A phenylalanine stood out from one helix of the binding site on this target, a phosphate ABC transporter substrate-binding protein. The same helix carried a tyrosine, a glutamine and a methionine, with an arginine near each end, and a second helix lay alongside.

Target sequence: MLVSIGVSASVYATHDDVVIVAHYQQGELKLTKSEISNLFMGGVLKHGLTPVALPPENLTRVLFNTKVIGLTESRIQSYWAQMRFSGRKKPPQEFKTEAELLQYIEQTPGTIAYLSAKTEIPEQLIKVYSTVQF

Starting minibinder, 93 residues: DDDDDDGEDSPYVRRALKPFRKRLKKALNKLFDEYQEKMGGGDEDASEEYFKDVQKVAKKYIKLLKKIAKKHGISRKHKKVRKLMKFLKFLAQ

The two are predicted to dock like this:
């Protein structure tokens, strides 16, 4: 039954947002957009966080790439092809669904991921960045 | 891709392509290092400039790969040439 029609417009605006969550047990942590971009593109942060990802064409990944990294999927793949050729770094491990990715980071300290802003965040994970505007 | 080398003996082709691969790696590393330095400054144009420069390098090295293959009598359909060409064409798009 399609009883939630009136909610769709407001929900779509919220659905355009992503949150970055970490399994980080040393207190509060906030990261800048630049630090998150650097980390997911194979950089190193002193916090020792390991990024994980969703597969290409996943909507949340598309939103993360455009709103946080500022790159198309084609350019992300070009970048990683270069990193592989140069022997520098490998892309983050991919999980098929948000549910699988969330389950993994809940169980794995030191990991960081992007999720839809609608996703309920378990207490052991912290939000380190959000595209949600106030 | 080392898995496609499967132990087949192609020392002539490997030796002929080694300087090319080293030059290409050096060129791409220079672009990456410049990009990485600019990223920390919030430069919104750094990514566009980087990927445009990667395209330019890739197009240049496609031409160079064809020349090197011809110079050494290596078929463009040779497995090692095809892999490099596929990589470069992917970067050039």
């Amino acid at each position: 039954m399609l009883v939630s029609i009136g909610v769709s417009a407001s929900v779509y605006a919220t659905h355009d947002d992503v949150v970055i969550v970490a399994h980080y047990q040393q207190g509060e942590l906030k990261l800048t957009k630049s630090e998150i971009s650097n980390l997911f593109m194979g950089g190193v942060l002193k916090h020792g966080l390991t990024p994980v990802a969703l597969p290409p064409e996943n909507l949340t990944r598309v939103l993360f790439n455009t709103k946080v990294i500022g790159l198309t999927e084609s350019r992300i793949q070009s970048y990683w092809a270069q990193m592989r050729f140069s022997g520098r770094k490998k892309p983050p491990q991919e999980f098929k669904t948000e549910a699988e990715l969330l389950q993994y980071i809940e169980q794995t300290p030191g990991t960081i991921a992007y999720l839809s802003a609608k996703t309920e965040i378990p207490e052991q994970l912290i939000k380190v960045y959000s595209t949600v505007q106030f | 891709d080392d898995d496609d080398d499967d132990g087949e003996d192609s020392p002539y082709v490997r030796r002929a392509l080694k300087p090319f691969r080293k030059r290409l790696k050096k060129a791409l590393n220079k672009l990456f290092d410049e990009y990485q330095e600019k990223m920390g400054g919030g430069d919104e144009d750094a990514s566009e400039e980087y990927f445009k420069d990667v395209q330019k390098v890739a197009k240049k090295y496609i031409k160079l790969l064809k020349k090197i293959a011809k110079k050494h009598g290596i078929s463009r359909k040779h497995k090692k040439v095809r892999k490099l060409m596929k990589f470069l064409k992917f970067l050039a798009q």

The binder met the site with three helices. Its Leu24, Leu28 and Phe87 surrounded that phenylalanine, the target's Phe85, while its second helix lay against the target's Arg75, Tyr79 and Gln82. All structures and outcomes here were computed, and experiments might show something different. Each candidate was made from the best design so far and compared with it; edited residues always belong to the binder.

The first candidate changed Val54 to Arg on the second helix and Phe90 to Met on the third. The valine had rested on target Gln82, the phenylalanine on target Gln77, Ser78 and Ala81. Predicted binding improved, and both edits were carried forward. Arg54 hydrogen-bonded to the target's Ser78, while Met90 still covered Ser78 and Ala81. A long polar side chain and a flexible nonpolar one may have suited these small residues, though their contributions could not be separated.

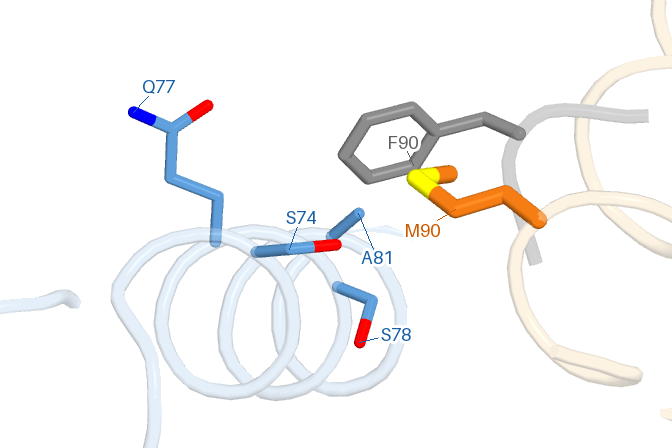
Phe90 to Met near target Gln77, Ser78 and Ala81, with the old side chain gray, the new one orange and target residues blue. Here and below, any dashes link polar atoms that lie close in one sampled model; a bond that most other predictions lack is treated as absent in the text.

Two first-helix edits followed, Leu28 to Asp and Asp33 to Gln. The leucine had packed against target Gln82 and Phe85, and the aspartate had formed a salt bridge with target Arg88. Predicted binding fell sharply. The binder shifted, Asp28 paired with target Arg75, and Gln33 found no stable partner. The new salt bridge apparently could not replace both the original one and the nonpolar packing.

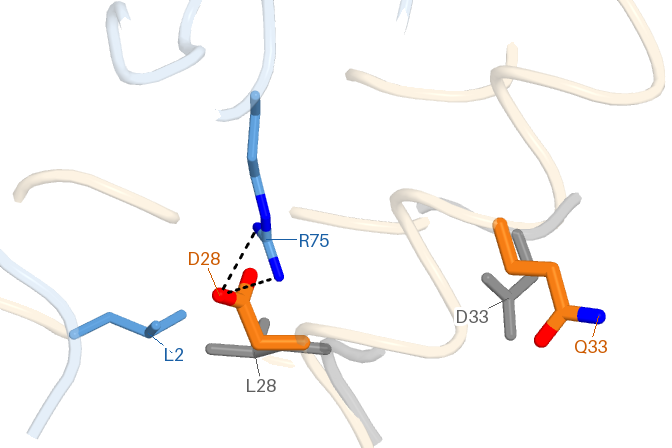
Leu28 to Asp and Asp33 to Gln, with the old binder overlaid on the new pose and target Leu2 and Arg75 drawn.

Another candidate took Asp33 to Glu and Gly40 to Lys, lengthening the partner of target Arg88 and replacing a glycine that grazed target Asn38. The result was reduced predicted binding. Glu33 kept the salt bridge, and Lys40 made no lasting contact. The binder's Asn29, Tyr35 and Gln36 each lost a contact, suggesting that the first helix sat less well.

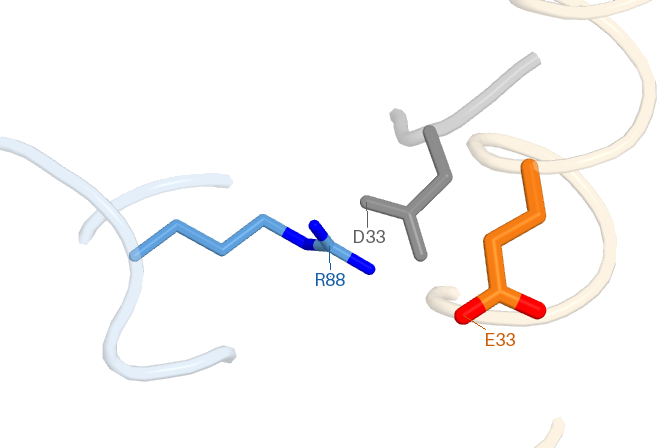
Asp33 to Glu beside target Arg88.

Leu24 to Pro altered a first-helix residue that lay against the target's Phe85. Predicted binding was greatly reduced. Proline still touched the ring, so the contacts did not explain the drop; its short side chain and tendency to distort helices may both have mattered.

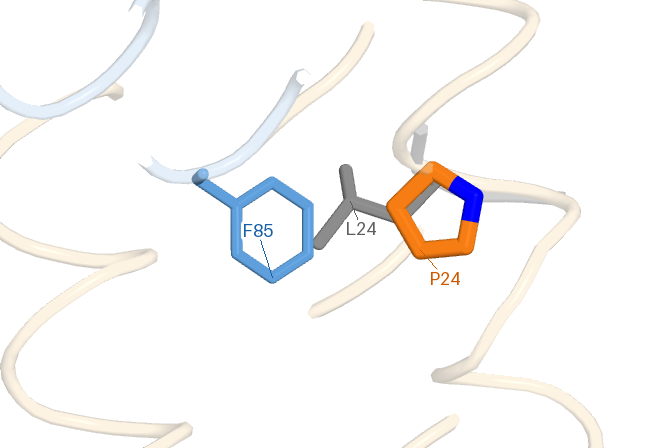
Leu24 to Pro beside target Phe85.

Gln36 to Tyr came with Arg54 to Asn. The glutamine had hydrogen-bonded to the target's Tyr79 and Met41 backbone, the arginine to its Ser78. This pair reduced predicted binding. Tyr36 only brushed target Lys89, and the shorter Asn54 bonded to target Gln82 instead. Trading three hydrogen bonds for one was a plausible cause.

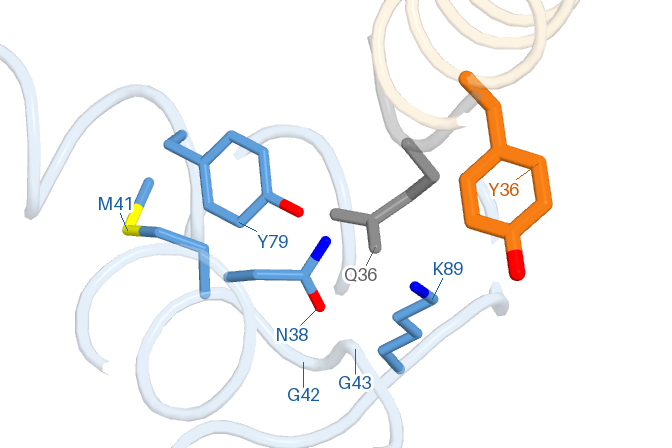
Gln36 to Tyr among target Asn38, Met41, Tyr79 and Lys89.

Next were Asn29 to Ser and Gln93 to Leu. Asn29 had hydrogen-bonded to target Ser86 and leaned on target Arg88, while the terminal Gln93 had no steady partner. Predicted binding was essentially unchanged, and neither edit was kept. Ser29 bonded to the target's Arg88 and Leu93 skimmed its Arg75, so one small polar residue seemed able to stand in for another at position 29.

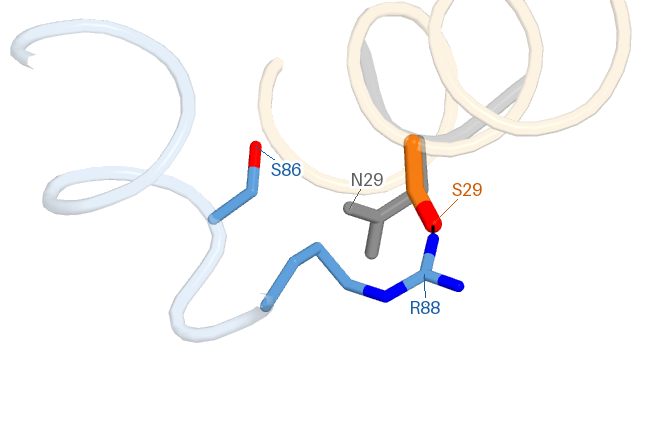
Asn29 to Ser near target Ser86 and Arg88.

Leu28 to Asn and Leu91 to Val replaced one leucine packed on target Gln82 and Phe85 and another, on the third helix, lightly touching target Ser78 and Gln82. A large reduction in predicted binding followed. Asn28 kept Gln82 but lost Phe85, and Val91 just reached Ser78. Removing nonpolar cover from the target's ring was the likelier cause, though it was not isolated.

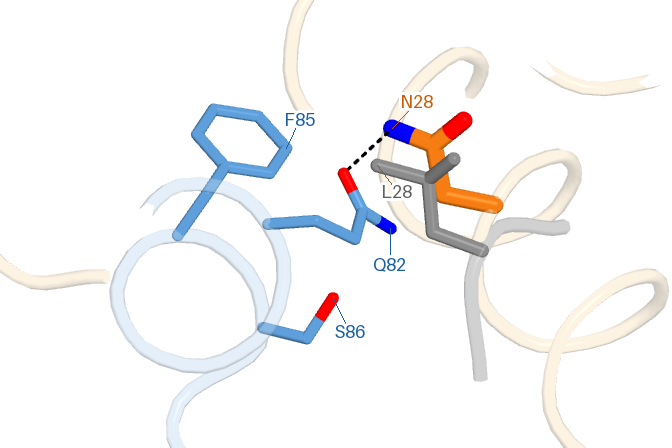
Leu28 to Asn near target Gln82, Phe85 and Ser86.

Phe32 to Tyr was paired with Gln36 to Phe. The phenylalanine had sat against target Tyr79, Met83 and Arg88, and the glutamine had bonded to target Met41 and Tyr79. Predicted binding stayed about level, and the pair was dropped. Tyr32 kept the same neighbors, while Phe36 spread over the target's Asn38, Met41, Gly42 and Gly43. That packing may have offset the lost hydrogen bonds.

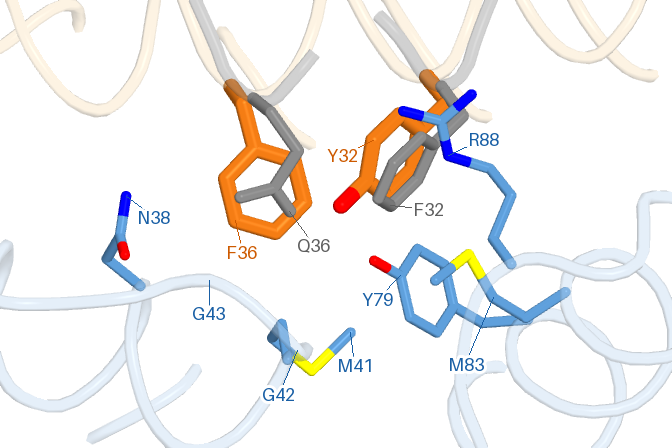
Phe32 to Tyr and Gln36 to Phe among target Asn38, Met41, Tyr79, Met83 and Arg88.

A further candidate changed Leu24 to Met, at target Phe85, and Asp33 to Asn, at the salt bridge with target Arg88. Predicted binding dropped steeply. Met24 still met the ring, but the neutral Asn33 offered Arg88 only a hydrogen bond. Losing the charge pair, leucine's branched shape, or both could have been responsible.

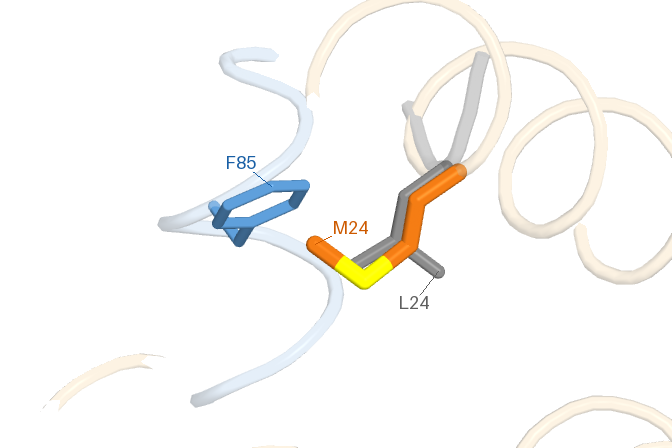
Leu24 to Met beside target Phe85.

Phe87 to Gln replaced a third-helix ring nestled against target Ala81, Gln82 and Phe85. On its own, this edit greatly reduced predicted binding. Gln87 retained only Phe85, probably because a narrow polar side chain could not cover the surface that the ring had.

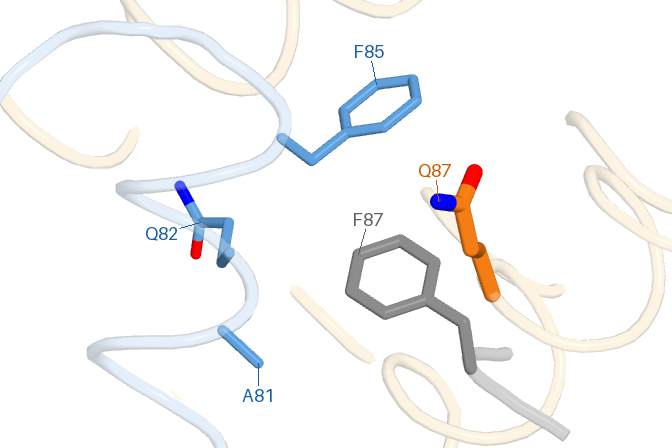
Phe87 to Gln near target Ala81, Gln82 and Phe85.

Leu24 to Glu and Met39 to Glu put acids at both ends of the first helix's contact face, where the leucine had touched target Phe85 and the methionine target Ser37, Asn38 and Met41. Predicted binding was much reduced. The binder could no longer be placed reliably, so new contacts were unknown. Burying charges against these uncharged patches was presumably costly.

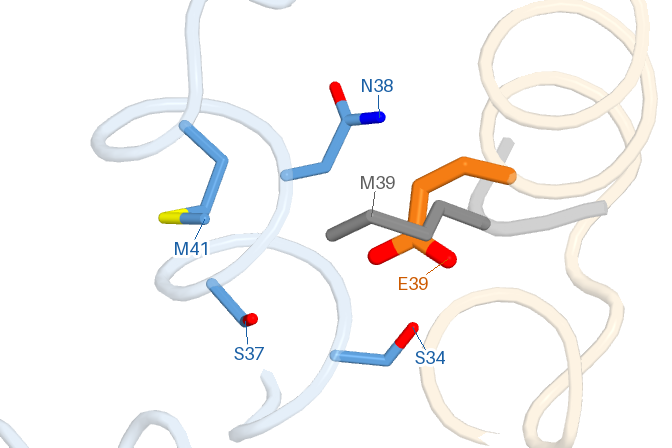
Met39 to Glu, with target Ser34, Ser37, Asn38 and Met41 drawn.

Tyr35 to Trp and Met90 to Tyr enlarged residues that had rested on target Tyr79 and on target Ser78 and Ala81, respectively. Here predicted binding declined. Trp35 additionally reached target Met41 and Tyr90 target Gln77, but the binder's Gln36 lost both hydrogen bonds and its Met39 slipped off target Met41. The extra bulk may have displaced those neighbors.

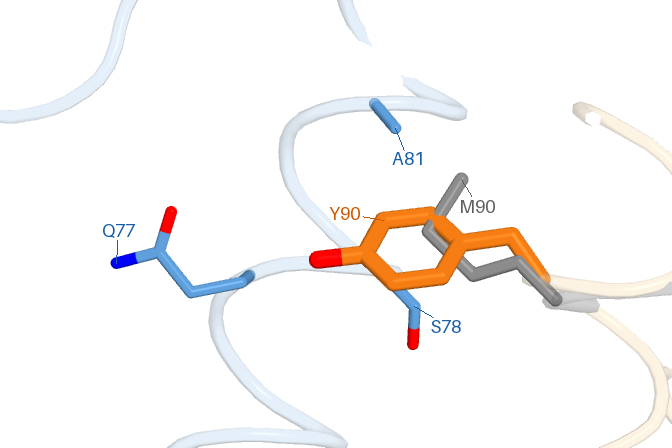
Met90 to Tyr near target Gln77, Ser78 and Ala81.

Met39 to Leu was a single edit at the residue lying on target Ser37, Asn38 and Met41. Predicted binding improved, making this the best design so far. Leu39 kept all three contacts and added a backbone hydrogen bond to target Ser34. Being less flexible than methionine, leucine perhaps settled more readily into the patch.

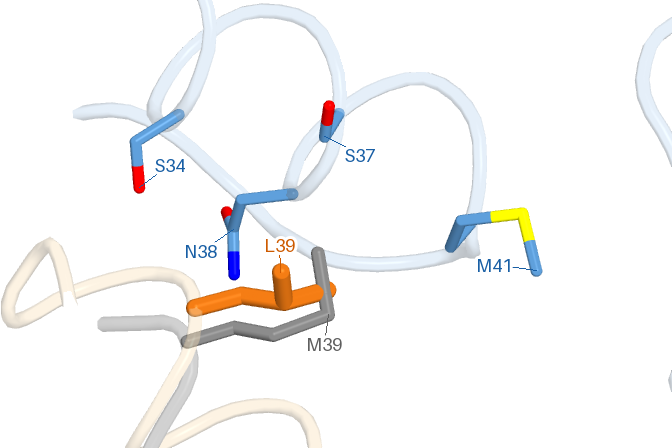
Met39 to Leu near target Ser34, Ser37, Asn38 and Met41.

Phe32 to Val was combined with Gly40 to Leu. The ring had contacted target Tyr79, Met83, Arg88 and Lys89, whereas the glycine had scarcely reached target Asn38. Improved predicted binding carried both edits forward. Val32 kept only Met83 and Arg88, and Leu40 packed against Asn38. That packing and leucine's greater helix preference may have helped, although neither edit was tested alone.

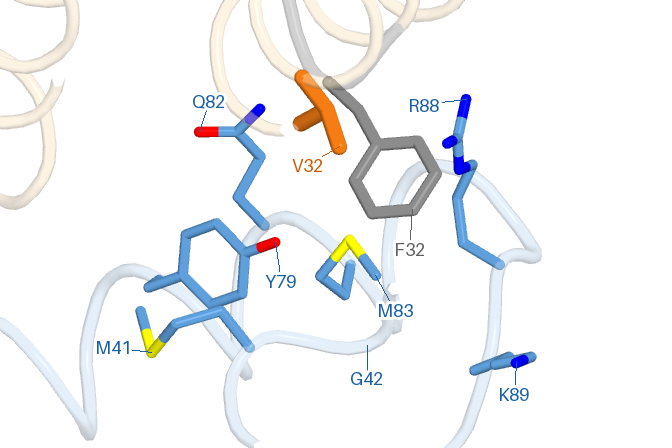
Phe32 to Val among target Tyr79, Met83, Arg88 and Lys89.

Leu28 to Thr and Leu39 to Pro changed the leucines on target Gln82 and Phe85 and on target Ser37, Asn38 and Met41. Predicted binding went down. Thr28 gained a hydrogen bond to target Ser86 but left Phe85, and Pro39 only grazed target Ser34 and Asn38. Thinner packing at both places probably outweighed the new bond.

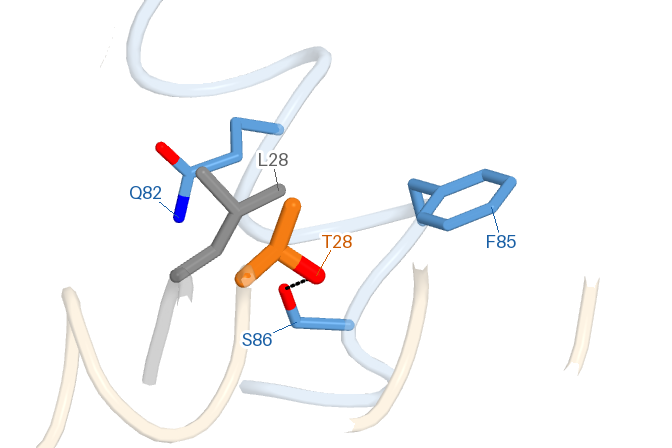
Leu28 to Thr near target Gln82, Phe85 and Ser86.

Gln36 to Arg came with a reversal, Arg54 to Val. The glutamine had hydrogen-bonded to target Asn38, Met41 and Tyr79, the arginine to target Ser78. Predicted binding was reduced. Arg36 lay over the target's Gly42 and Gly43, close to its like-charged Arg88, and Val54 returned to target Gln82. Repulsion and the missing hydrogen bonds could each have contributed.

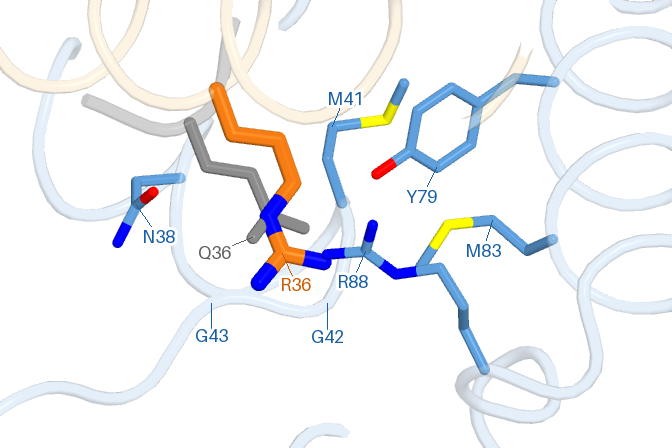
Gln36 to Arg near target Met41, Gly42, Gly43, Tyr79 and Arg88.

The best design overall differed from the start by Phe32 to Val, Met39 to Leu, Gly40 to Leu, Val54 to Arg and Phe90 to Met. Its predicted binding was greatly improved, and its interface was modelled with confidence.

Final sequence: DDDDDDGEDSPYVRRALKPFRKRLKKALNKLVDEYQEKLLGGDEDASEEYFKDRQKVAKKYIKLLKKIAKKHGISRKHKKVRKLMKFLKMLAQ

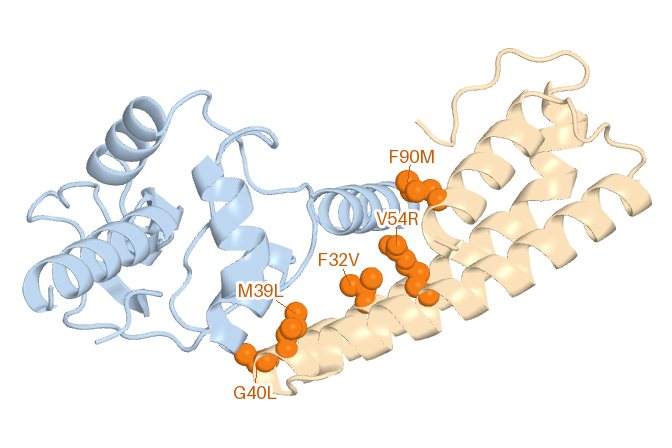
The final complex, with the target pale blue, the binder pale orange and the side chains that differ from the start as orange spheres.

Above all, the predictions favored nonpolar cover around the target's Phe85 and Gln82, supplied by the binder's Leu24, Leu28 and Phe87. They also favored leucine at binder position 39, against target Ser37, Asn38 and Met41. Among polar contacts, the preferred set was binder Asp33 for target Arg88, binder Gln36 for target Tyr79 and the Met41 backbone, and binder Arg54 for target Ser78, though these were only changed alongside other edits. Met90, Leu40 and Val32 likewise arrived in pairs, and binder positions 29 and 32 appeared tolerant.

The predictions disfavored polar or charged replacements for the binder residues around target Phe85, proline in the contact helix, and added aromatic bulk at binder positions 35 and 90 together. Near target Arg88, candidates that removed the acid or brought in a positive charge all had reduced predicted binding.